# Recognition of SecB by a designed minibinder

The target is the preprotein translocase subunit SecB from *Fodinibius*, a chaperone of bacterial protein export. Its site comprises a β-strand edge, neighbouring loops and a helical segment near the C-terminus.

Target sequence: MSTEQSNPISFGLESFEVLSYSFEKPEKNIRKDRIGYNIQFRTGGNPDNNQFWIDIKATGQYGKQDPIVLGEIVTRSVFYLEDSETLFNEDGTITIPDQVITTLLSISYSTTRGAFATKAEGNILSEAIMPLVDPKQLLASRETE

Starting 88-residue binder: NDADVEVDYDVDDDELTVIVEATFDDGETKTATGKFDVEFDDDDDYVQYLFIIHIPLDDGSHFPIAGRFDYDDDDDEDVEILGQARVQ

Here is the predicted structure of the unmutated complex.
Amino acid sequence: MSTEQSNPISFGLESFEVLSYSFEKPEKNIRKDRIGYNIQFRTGGNPDNNQFWIDIKATGQYGKQDPIVLGEIVTRSVFYLEDSETLFNEDGTITIPDQVITTLLSISYSTTRGAFATKAEGNILSEAIMPLVDPKQLLASRETE
Amino acid sequence: NDADVEVDYDVDDDELTVIVEATFDDGETKTATGKFDVEFDDDDDYVQYLFIIHIPLDDGSHFPIAGRFDYDDDDDEDVEILGQARVQ
């Protein structure tokens, strides 16, 4: 999906890869409605080839004080951002307009959610669907001054 | 419908542990622990990433807490919880 109107950036999803997946069968019965999720996002880019990627690590866990990891997936979504070299700062970081980055985060997370459900077929995590995420809420944690 | 959130964190052995406690309007508290990789390249001066901890609630829904982790090569560490989200 590409964003077309308020930002002159054409983009496309170039690739998606599951970098790793694991599941550890619990020793005791686990209620699926007691499974929590931790999501970590990392981003990067290369101005030489107009690439921007989002890595997601999603972990399903159970437990109150000493949580037990039930499963984990790591993915990489690579996007091609046309003419994006002007978005890179002198320190190597990239500044992407909010409307574009929310779309990229949504694509990456939704794809990861589907991949996780598929990898988890046959275990409890296939029934414990990762929650939806509001990308505007996530961007608020980045805080700009 | 709002929650007061308290956060503790620790970094040990390349892992960030974040413990959150949300206190809701009815006085109920819920806790969750997030564990996240803290990975440094030898040449990195600075690491920043975003995270979300989804606290499971009794009705099967989740309460999301979004945050940011900043780590400096000089052993400075900071975890900020920004935009305490409440899904309406």
């Amino acid at each position: 999906m590409s964003t077309e109107q308020s930002n002159p950036i054409s983009f496309g999803l170039e690739s998606f890869e599951v970098l790793s997946y694991s599941f550890e069968k619990p020793e005791k019965n686990i209620r699926k409605d007691r499974i929590g999720y931790n999501i970590q996002f990392r981003t990067g880019g290369n101005p030489d080839n107009n690439q921007f990627w989002i890595d997601i690590k999603a972990t399903g866990q159970y437990g109150k004080q000493d949580p037990i990891v039930l499963g984990e997936i790591v993915t990489r979504s690579v996007f091609y951002l046309e003419d994006s070299e002007t978005l890179f700062n002198e320190d190597g970081t990239i500044t992407i307009p909010d409307q574009v980055i929310t779309t990229l985060l949504s694509i990456s997370y939704s794809t990861t959610r589907g991949a996780f459900a598929t990898k988890a077929e046959g275990n409890i995590l296939s029934e414990a669907i990762m929650p939806l995420v509001d990308p505007k809420q996530l961007l608020a944690s980045r805080e700009t001054e | 419908n709002d929650a007061d959130v308290e956060v503790d964190y620790d970094v040990d052995d390349d892992e960030l542990t974040v413990i959150v406690e949300a206190t809701f309007d009815d006085g109920e508290t819920k806790t969750a622990t997030g564990k996240f990789d803290v990975e440094f390249d030898d040449d990195d001066d600075y690491v920043q990433y975003l995270f979300i901890i989804h606290i499971p609630l009794d009705d099967g829904s989740h309460f999301p807490i979004a945050g940011r982790f900043d780590y400096d090569d000089d052993d400075d560490e900071d975890v900020e919880i920004l935009g305490q989200a409440r899904v309406q």

All structures and binding effects here come from evaluating computed models, not from measurement. Mutations are always in the binder, and the residues they contact belong to SecB.

## Leu50Lys, His54Met and Ile81Leu

Leu50 and His54 pair their backbones with SecB Phe41 and Tyr37, respectively. Leu50 also rests on Leu138, and His54 on Tyr37 and Pro131; Ile81 has no consistent partner. There is reason to expect that these mutations strengthen binding, and the mutant becomes the current lead.

Both pairings survive. Lys50 adds a hydrogen bond to the Leu138 backbone, Met54 reaches nonpolar Val133, and Leu81 grazes Ser141. Either of the first two gains could explain the improvement.

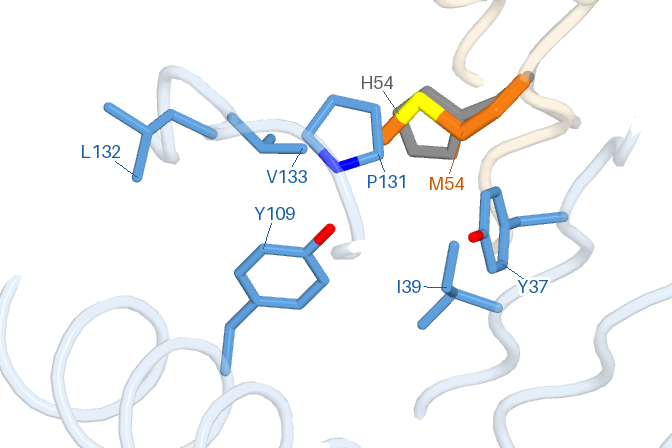
His54Met, old side chain gray and new orange, with SecB residues including Tyr37, Pro131 and Val133 in blue. In every panel, a dashed line is a polar contact in that particular model; the text counts only contacts that most of the models share.

## Gly34His, Asp37Thr and Gln84Asp

Asp37 forms a salt bridge with SecB Lys57, while Gly34 brushes Asn38 and Gln84 brushes Gln137. With these mutations introduced, predicted affinity falls.

His34 gains a hydrogen bond to Asn38, but neutral Thr37 keeps only a backbone hydrogen bond with Lys57. The lost charge pair may outweigh the gain.

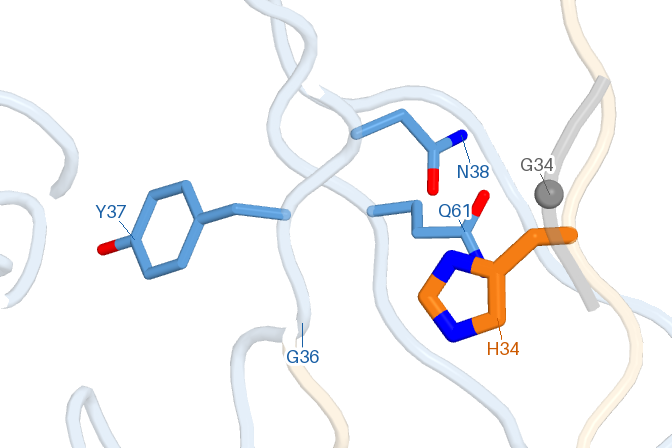
Gly34His beside SecB Tyr37, Asn38 and Gln61.

## Lys50Leu, Met54Phe and Arg68Glu

Lys50 bonds to the SecB Leu138 backbone, Met54 covers Tyr37, Pro131 and Val133, and Arg68 skims Ser141. If we introduce these mutations, we see roughly steady predicted binding, and the current lead stays.

Leu50 trades Leu138 for packing against Phe41, and Phe54 trades Val133 for Ile39. The exchanges may balance.

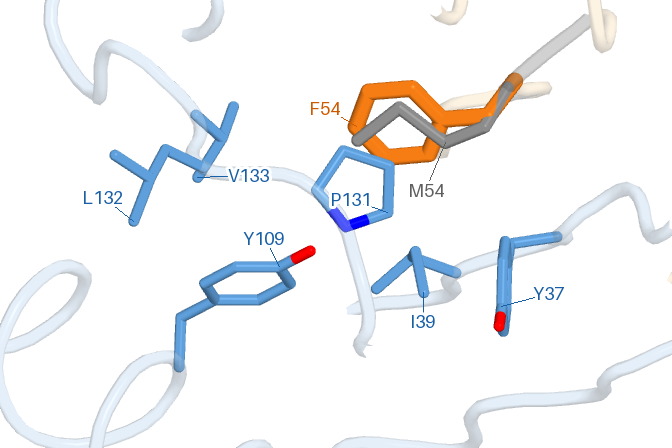
Met54Phe among SecB Tyr37, Ile39 and Pro131.

## Phe36Asn, Gly60Asn and His62Leu

Phe36 lies across SecB Asn38 and Gln40, and Gly60 grazes Asp33. His62 bonds to the Ile35 backbone and leans on Tyr37 and Pro131. Here is what the mutations do: they sharply lower predicted affinity.

No reliable bound arrangement emerges. Removing both the phenyl ring and histidine's hydrogen bond is a plausible cause.

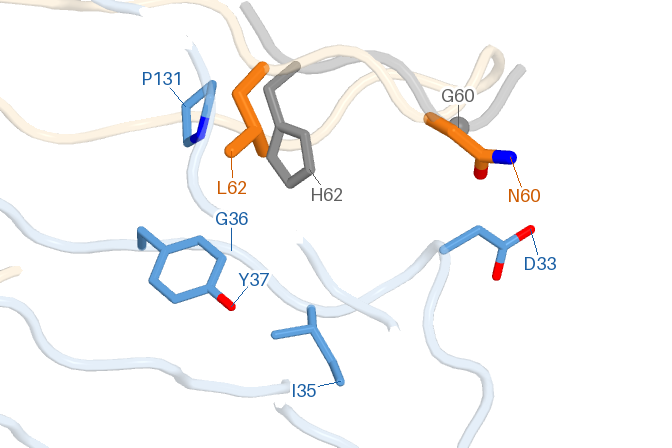
His62Leu and Gly60Asn near SecB Asp33, Ile35 and Tyr37.

## Phe36Met

This mutation alone replaces the ring spanning SecB Asn38 and Gln40. The predicted direction of binding is downward.

Met36 retains only Gln40, and binder Thr33 loses its backbone hydrogen bond to Asn38. A flat ring probably covers the two amides better than a flexible chain does.

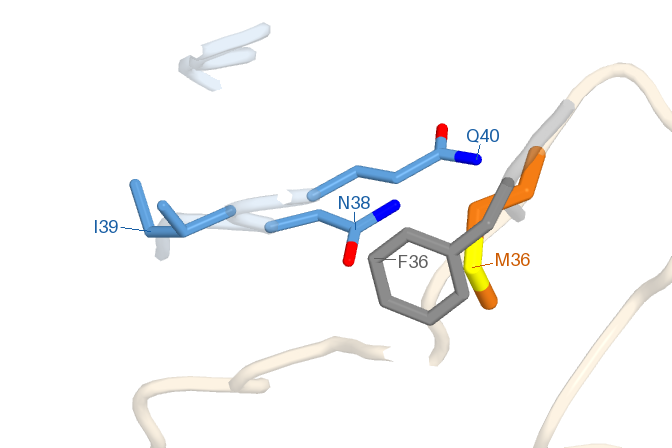
Phe36Met against SecB Asn38 and Gln40.

## Phe36Glu, Asp37Tyr and Leu81Lys

Phe36 covers the same SecB amides, Asp37 pairs with Lys57, and Leu81 skims Ser141. There is reason to expect much weaker binding from this mutant.

The complex cannot be modelled with confidence. Losing the ring and the salt bridge together may be responsible.

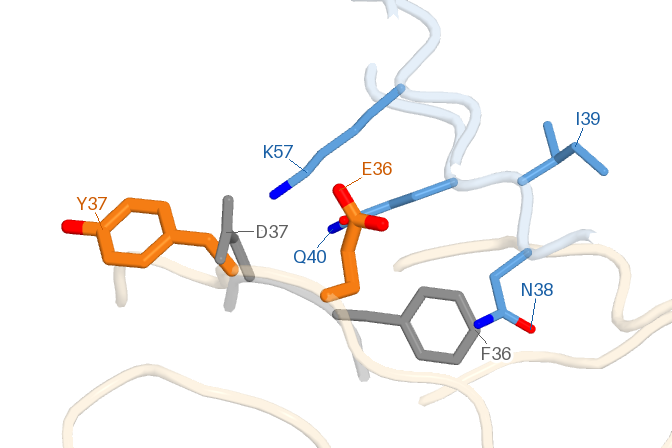
Phe36Glu and Asp37Tyr, overlaid on the current lead's pose, near SecB Asn38, Gln40 and Lys57.

## Gln84Phe

Gln84 makes only glancing contact with SecB Gln137. With phenylalanine introduced, computed affinity holds about steady, and the mutation is not kept.

Phe84 is equally peripheral, which suggests that its ring finds little surface to bury.

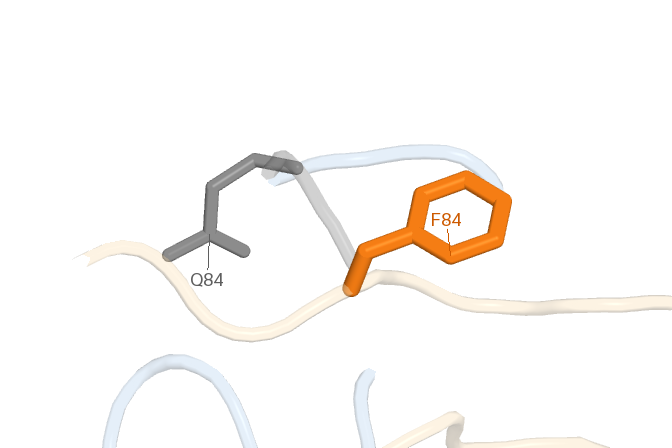
Gln84Phe, with the earlier binder overlaid on the new pose and no SecB residue close enough to draw.

## Asp41Leu, Leu57Met and Arg68Met

Asp41 has no regular partner, while Leu57 and Arg68 just reach SecB Asp33 and Ser141, respectively. If we introduce these mutations, modelled binding stays much the same, and the current lead stands.

The new side chains contact little. Binder Phe40 settles against SecB residues 40–42, but packing lost elsewhere may offset this.

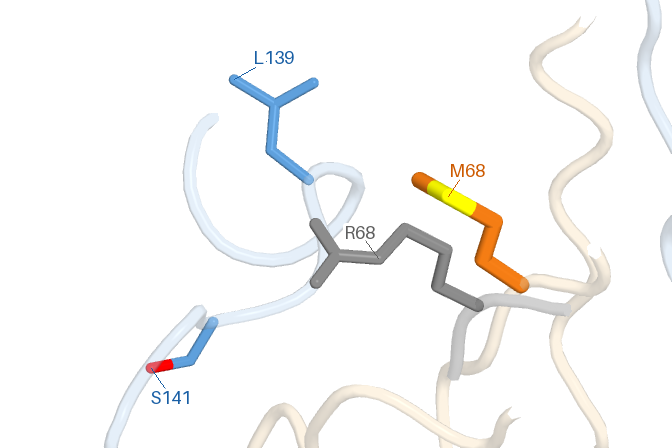
Arg68Met near SecB Leu139 and Ser141.

## Tyr46Met, Pro64Ala and Gly83Arg

Tyr46 makes no lasting contact; Pro64 and Gly83 graze SecB Gln137, and Gly83 also Ala140. Here is their effect: the mutations greatly raise predicted affinity. All three pass into the current lead.

Ala64, Arg83 and the binder's unchanged Ala66 now gather around SecB Leu138, while binder Lys50 bonds to the Leu139 backbone. Met46 remains unengaged. Enclosing the hydrophobic leucine probably helps, although no single mutation can be credited.

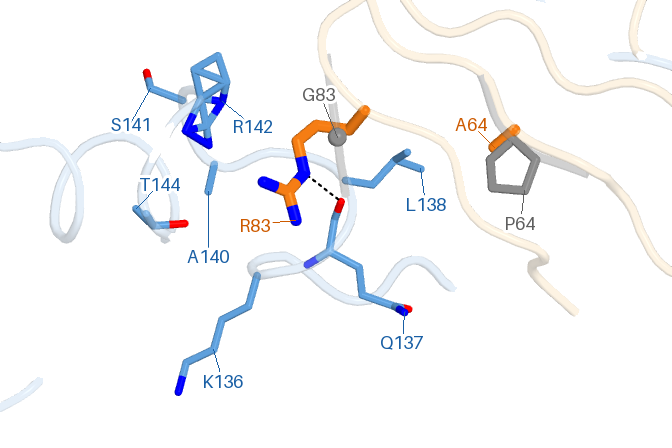
Gly83Arg and Pro64Ala around SecB Gln137, Leu138 and Ala140.

## Asp41Tyr, Met54Phe and Pro56Phe

Met54 contacts SecB Tyr37, Tyr109 and Pro131, Pro56 fits against residues 34–36, and Asp41 is free. The predicted direction for this mutant is steeply downward.

Phe54 loses the backbone pairing with Tyr37, Phe56 reaches Lys64, and binder Thr33 and His62 lose hydrogen bonds. Phe54 keeps that pairing in an earlier mutant, so bulk at position 56, alone or combined with it, may pry the strands apart.

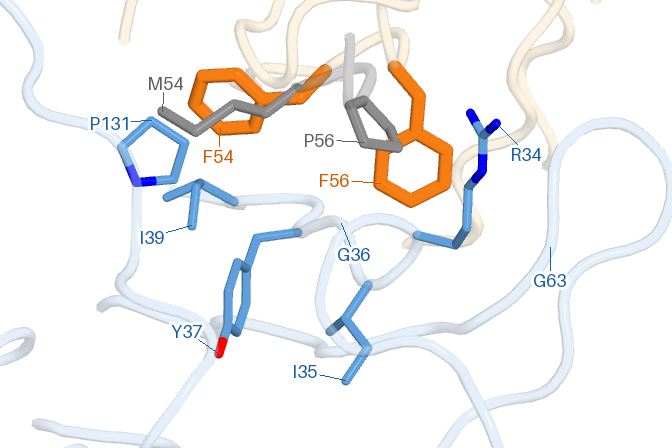
Met54Phe and Pro56Phe beside SecB Arg34, Ile35, Tyr37 and Pro131.

## Gly34Ala, Leu57Tyr and Gln88Asn

All three original residues touch SecB lightly: Gly34 at Asn38, Leu57 at Asp33, and Gln88 at Pro131 and Leu132. There is reason to expect binding that is neither stronger nor weaker, so the current lead remains.

Ala34 rests on Asn38, and Asn88 pairs its backbone with Leu132. The contacts do not explain why these additions bring no benefit.

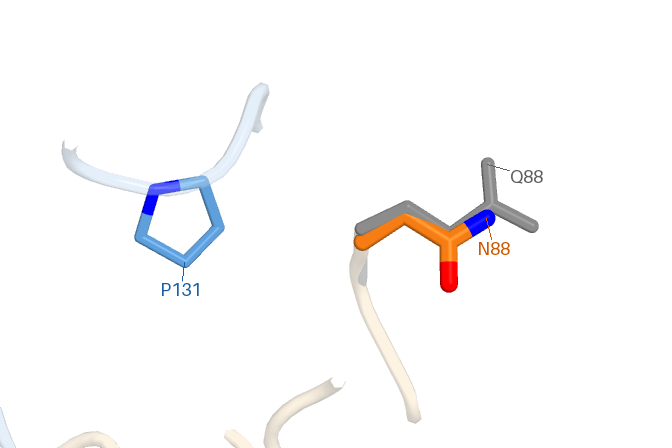
Gln88Asn near SecB Pro131.

## Phe36Leu, Leu82Ala and Gln84Ile

Phe36 spans SecB Asn38 and Gln40, while Leu82 brushes Arg142 and Gln84 brushes Leu138. With these mutations introduced, predicted affinity falls sharply.

Leu36 keeps both partners, but the binder shifts and its Ala64 and Arg83 release Leu138. That displacement may account for the loss, though which mutation triggers it is unresolved.

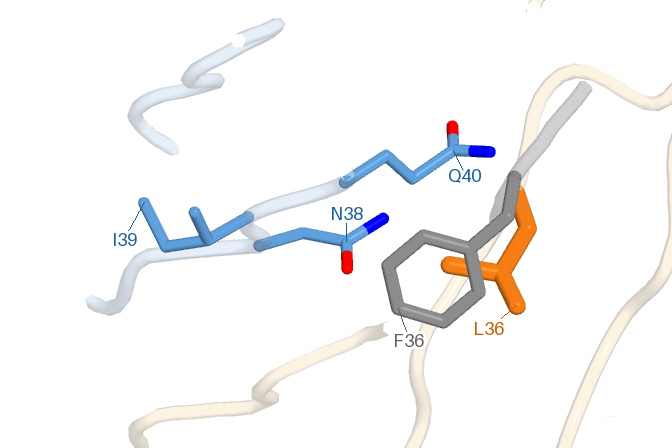
Phe36Leu against SecB Asn38 and Gln40.

## Gln84Met

Gln84 scarcely reaches SecB Leu138. If we introduce methionine, we see essentially steady computed binding, and the mutation is set aside.

Met84 remains marginal. Binder Ala85 gains contact with Leu138 as binder Ile52 loses it, apparently an even trade.

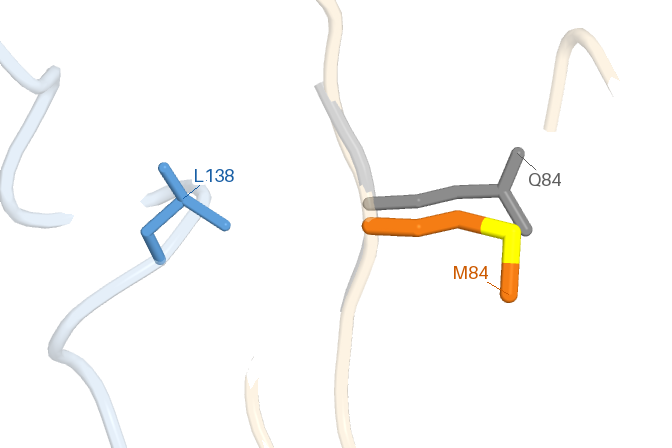
Gln84Met near SecB Leu138.

## Asp41Tyr, Ile52Tyr and Ala66Asp

Ile52 nestles among SecB Ile39, Phe41 and Leu138, Ala66 also meets Leu138, and Asp41 lacks a stable partner. Here is what these mutations do: they greatly lower expected affinity.

The binder's placement becomes uncertain. Tyr52 may crowd this hydrophobic cluster, and Asp66 would bring a charge into it.

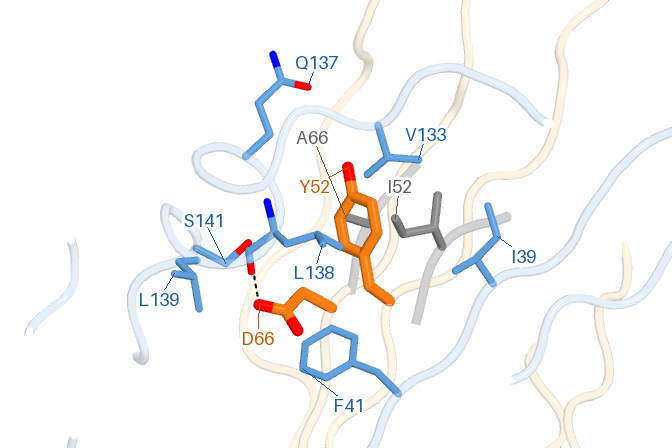
Ile52Tyr and Ala66Asp among SecB Ile39, Phe41 and Leu138.

## Ile53Val

Ile53, in the binder's pairing strand, only skims SecB Tyr37 and Asn38. The predicted direction of binding is upward, and this mutant becomes the current lead.

Val53 touches the same residues just as lightly, while binder Tyr49 gains packing against Gln40. A smaller side chain that still favors β structure may let the strand settle, but the local contacts offer no clear explanation.

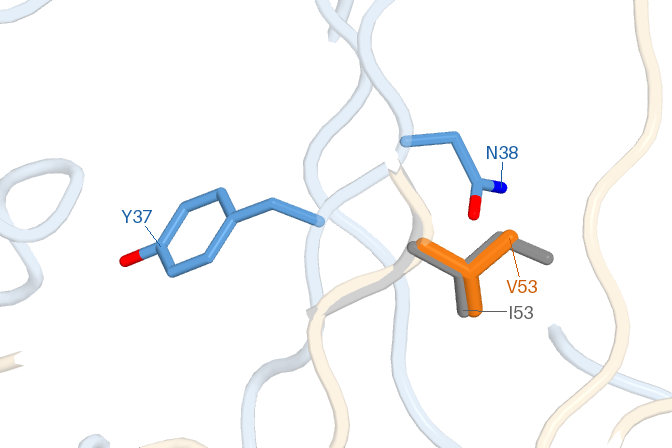
Ile53Val beside SecB Tyr37 and Asn38.

## Phe40Lys, Ala64Met and Val87Leu

Ala64 sits against SecB Leu138 and Val87 against Pro131; Phe40 has no persistent contact. With these mutations introduced, modelled affinity falls.

Leu87 keeps Pro131, but Met64 moves to Gln137, and binder Ile52 also loses Leu138. The longer side chain at position 64 may disturb the fit around that leucine.

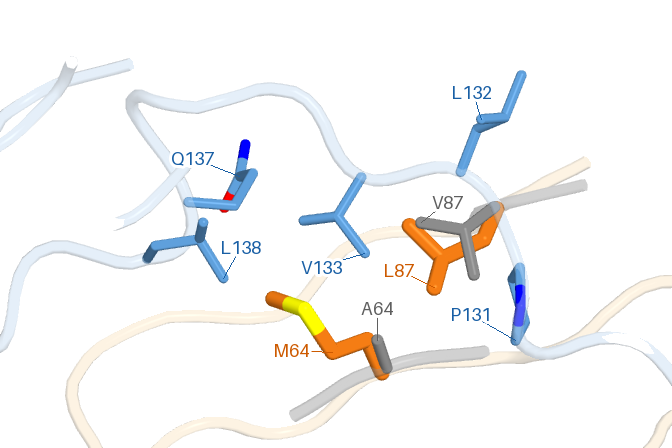
Val87Leu and Ala64Met near SecB Pro131, Gln137 and Leu138.

## What SecB asks of a binder

The best design carries Tyr46Met, Leu50Lys, Ile53Val, His54Met, Pro64Ala, Ile81Leu and Gly83Arg. Its interface is confidently modelled, and its predicted binding is far stronger than the starting binder's.

Final sequence: NDADVEVDYDVDDDELTVIVEATFDDGETKTATGKFDVEFDDDDDMVQYKFIVMIPLDDGSHFAIAGRFDYDDDDDEDVELLRQARVQ

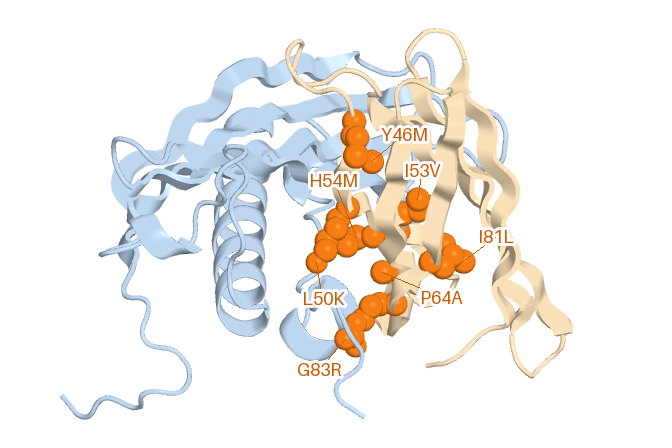
The final complex, with SecB pale blue, the binder pale orange and side chains that differ from the start as orange spheres.

The predictions favor a binder strand whose positions 50, 52 and 54 pair with the backbones of SecB Phe41, Ile39 and Tyr37. Lysine or leucine appears acceptable at 50, with isoleucine at 52, valine at 53, methionine at 54 and compact proline at 56. On the binder's flanks, they favor an aromatic ring at 36, an acid at 37 facing SecB Lys57, and a hydrogen-bonding histidine at 62.

Around SecB Leu138, the preferred binder has small nonpolar residues at 64 and 66, plus an arginine at 83 that bonds to the target backbone. The predictions discourage replacing binder Phe36, adding bulk at 52, 56 or 64, and placing charge at 66, while changing peripheral position 84 offers little. Only positions 36, 53 and 84 are tested alone; the other preferences are inferred from grouped mutations.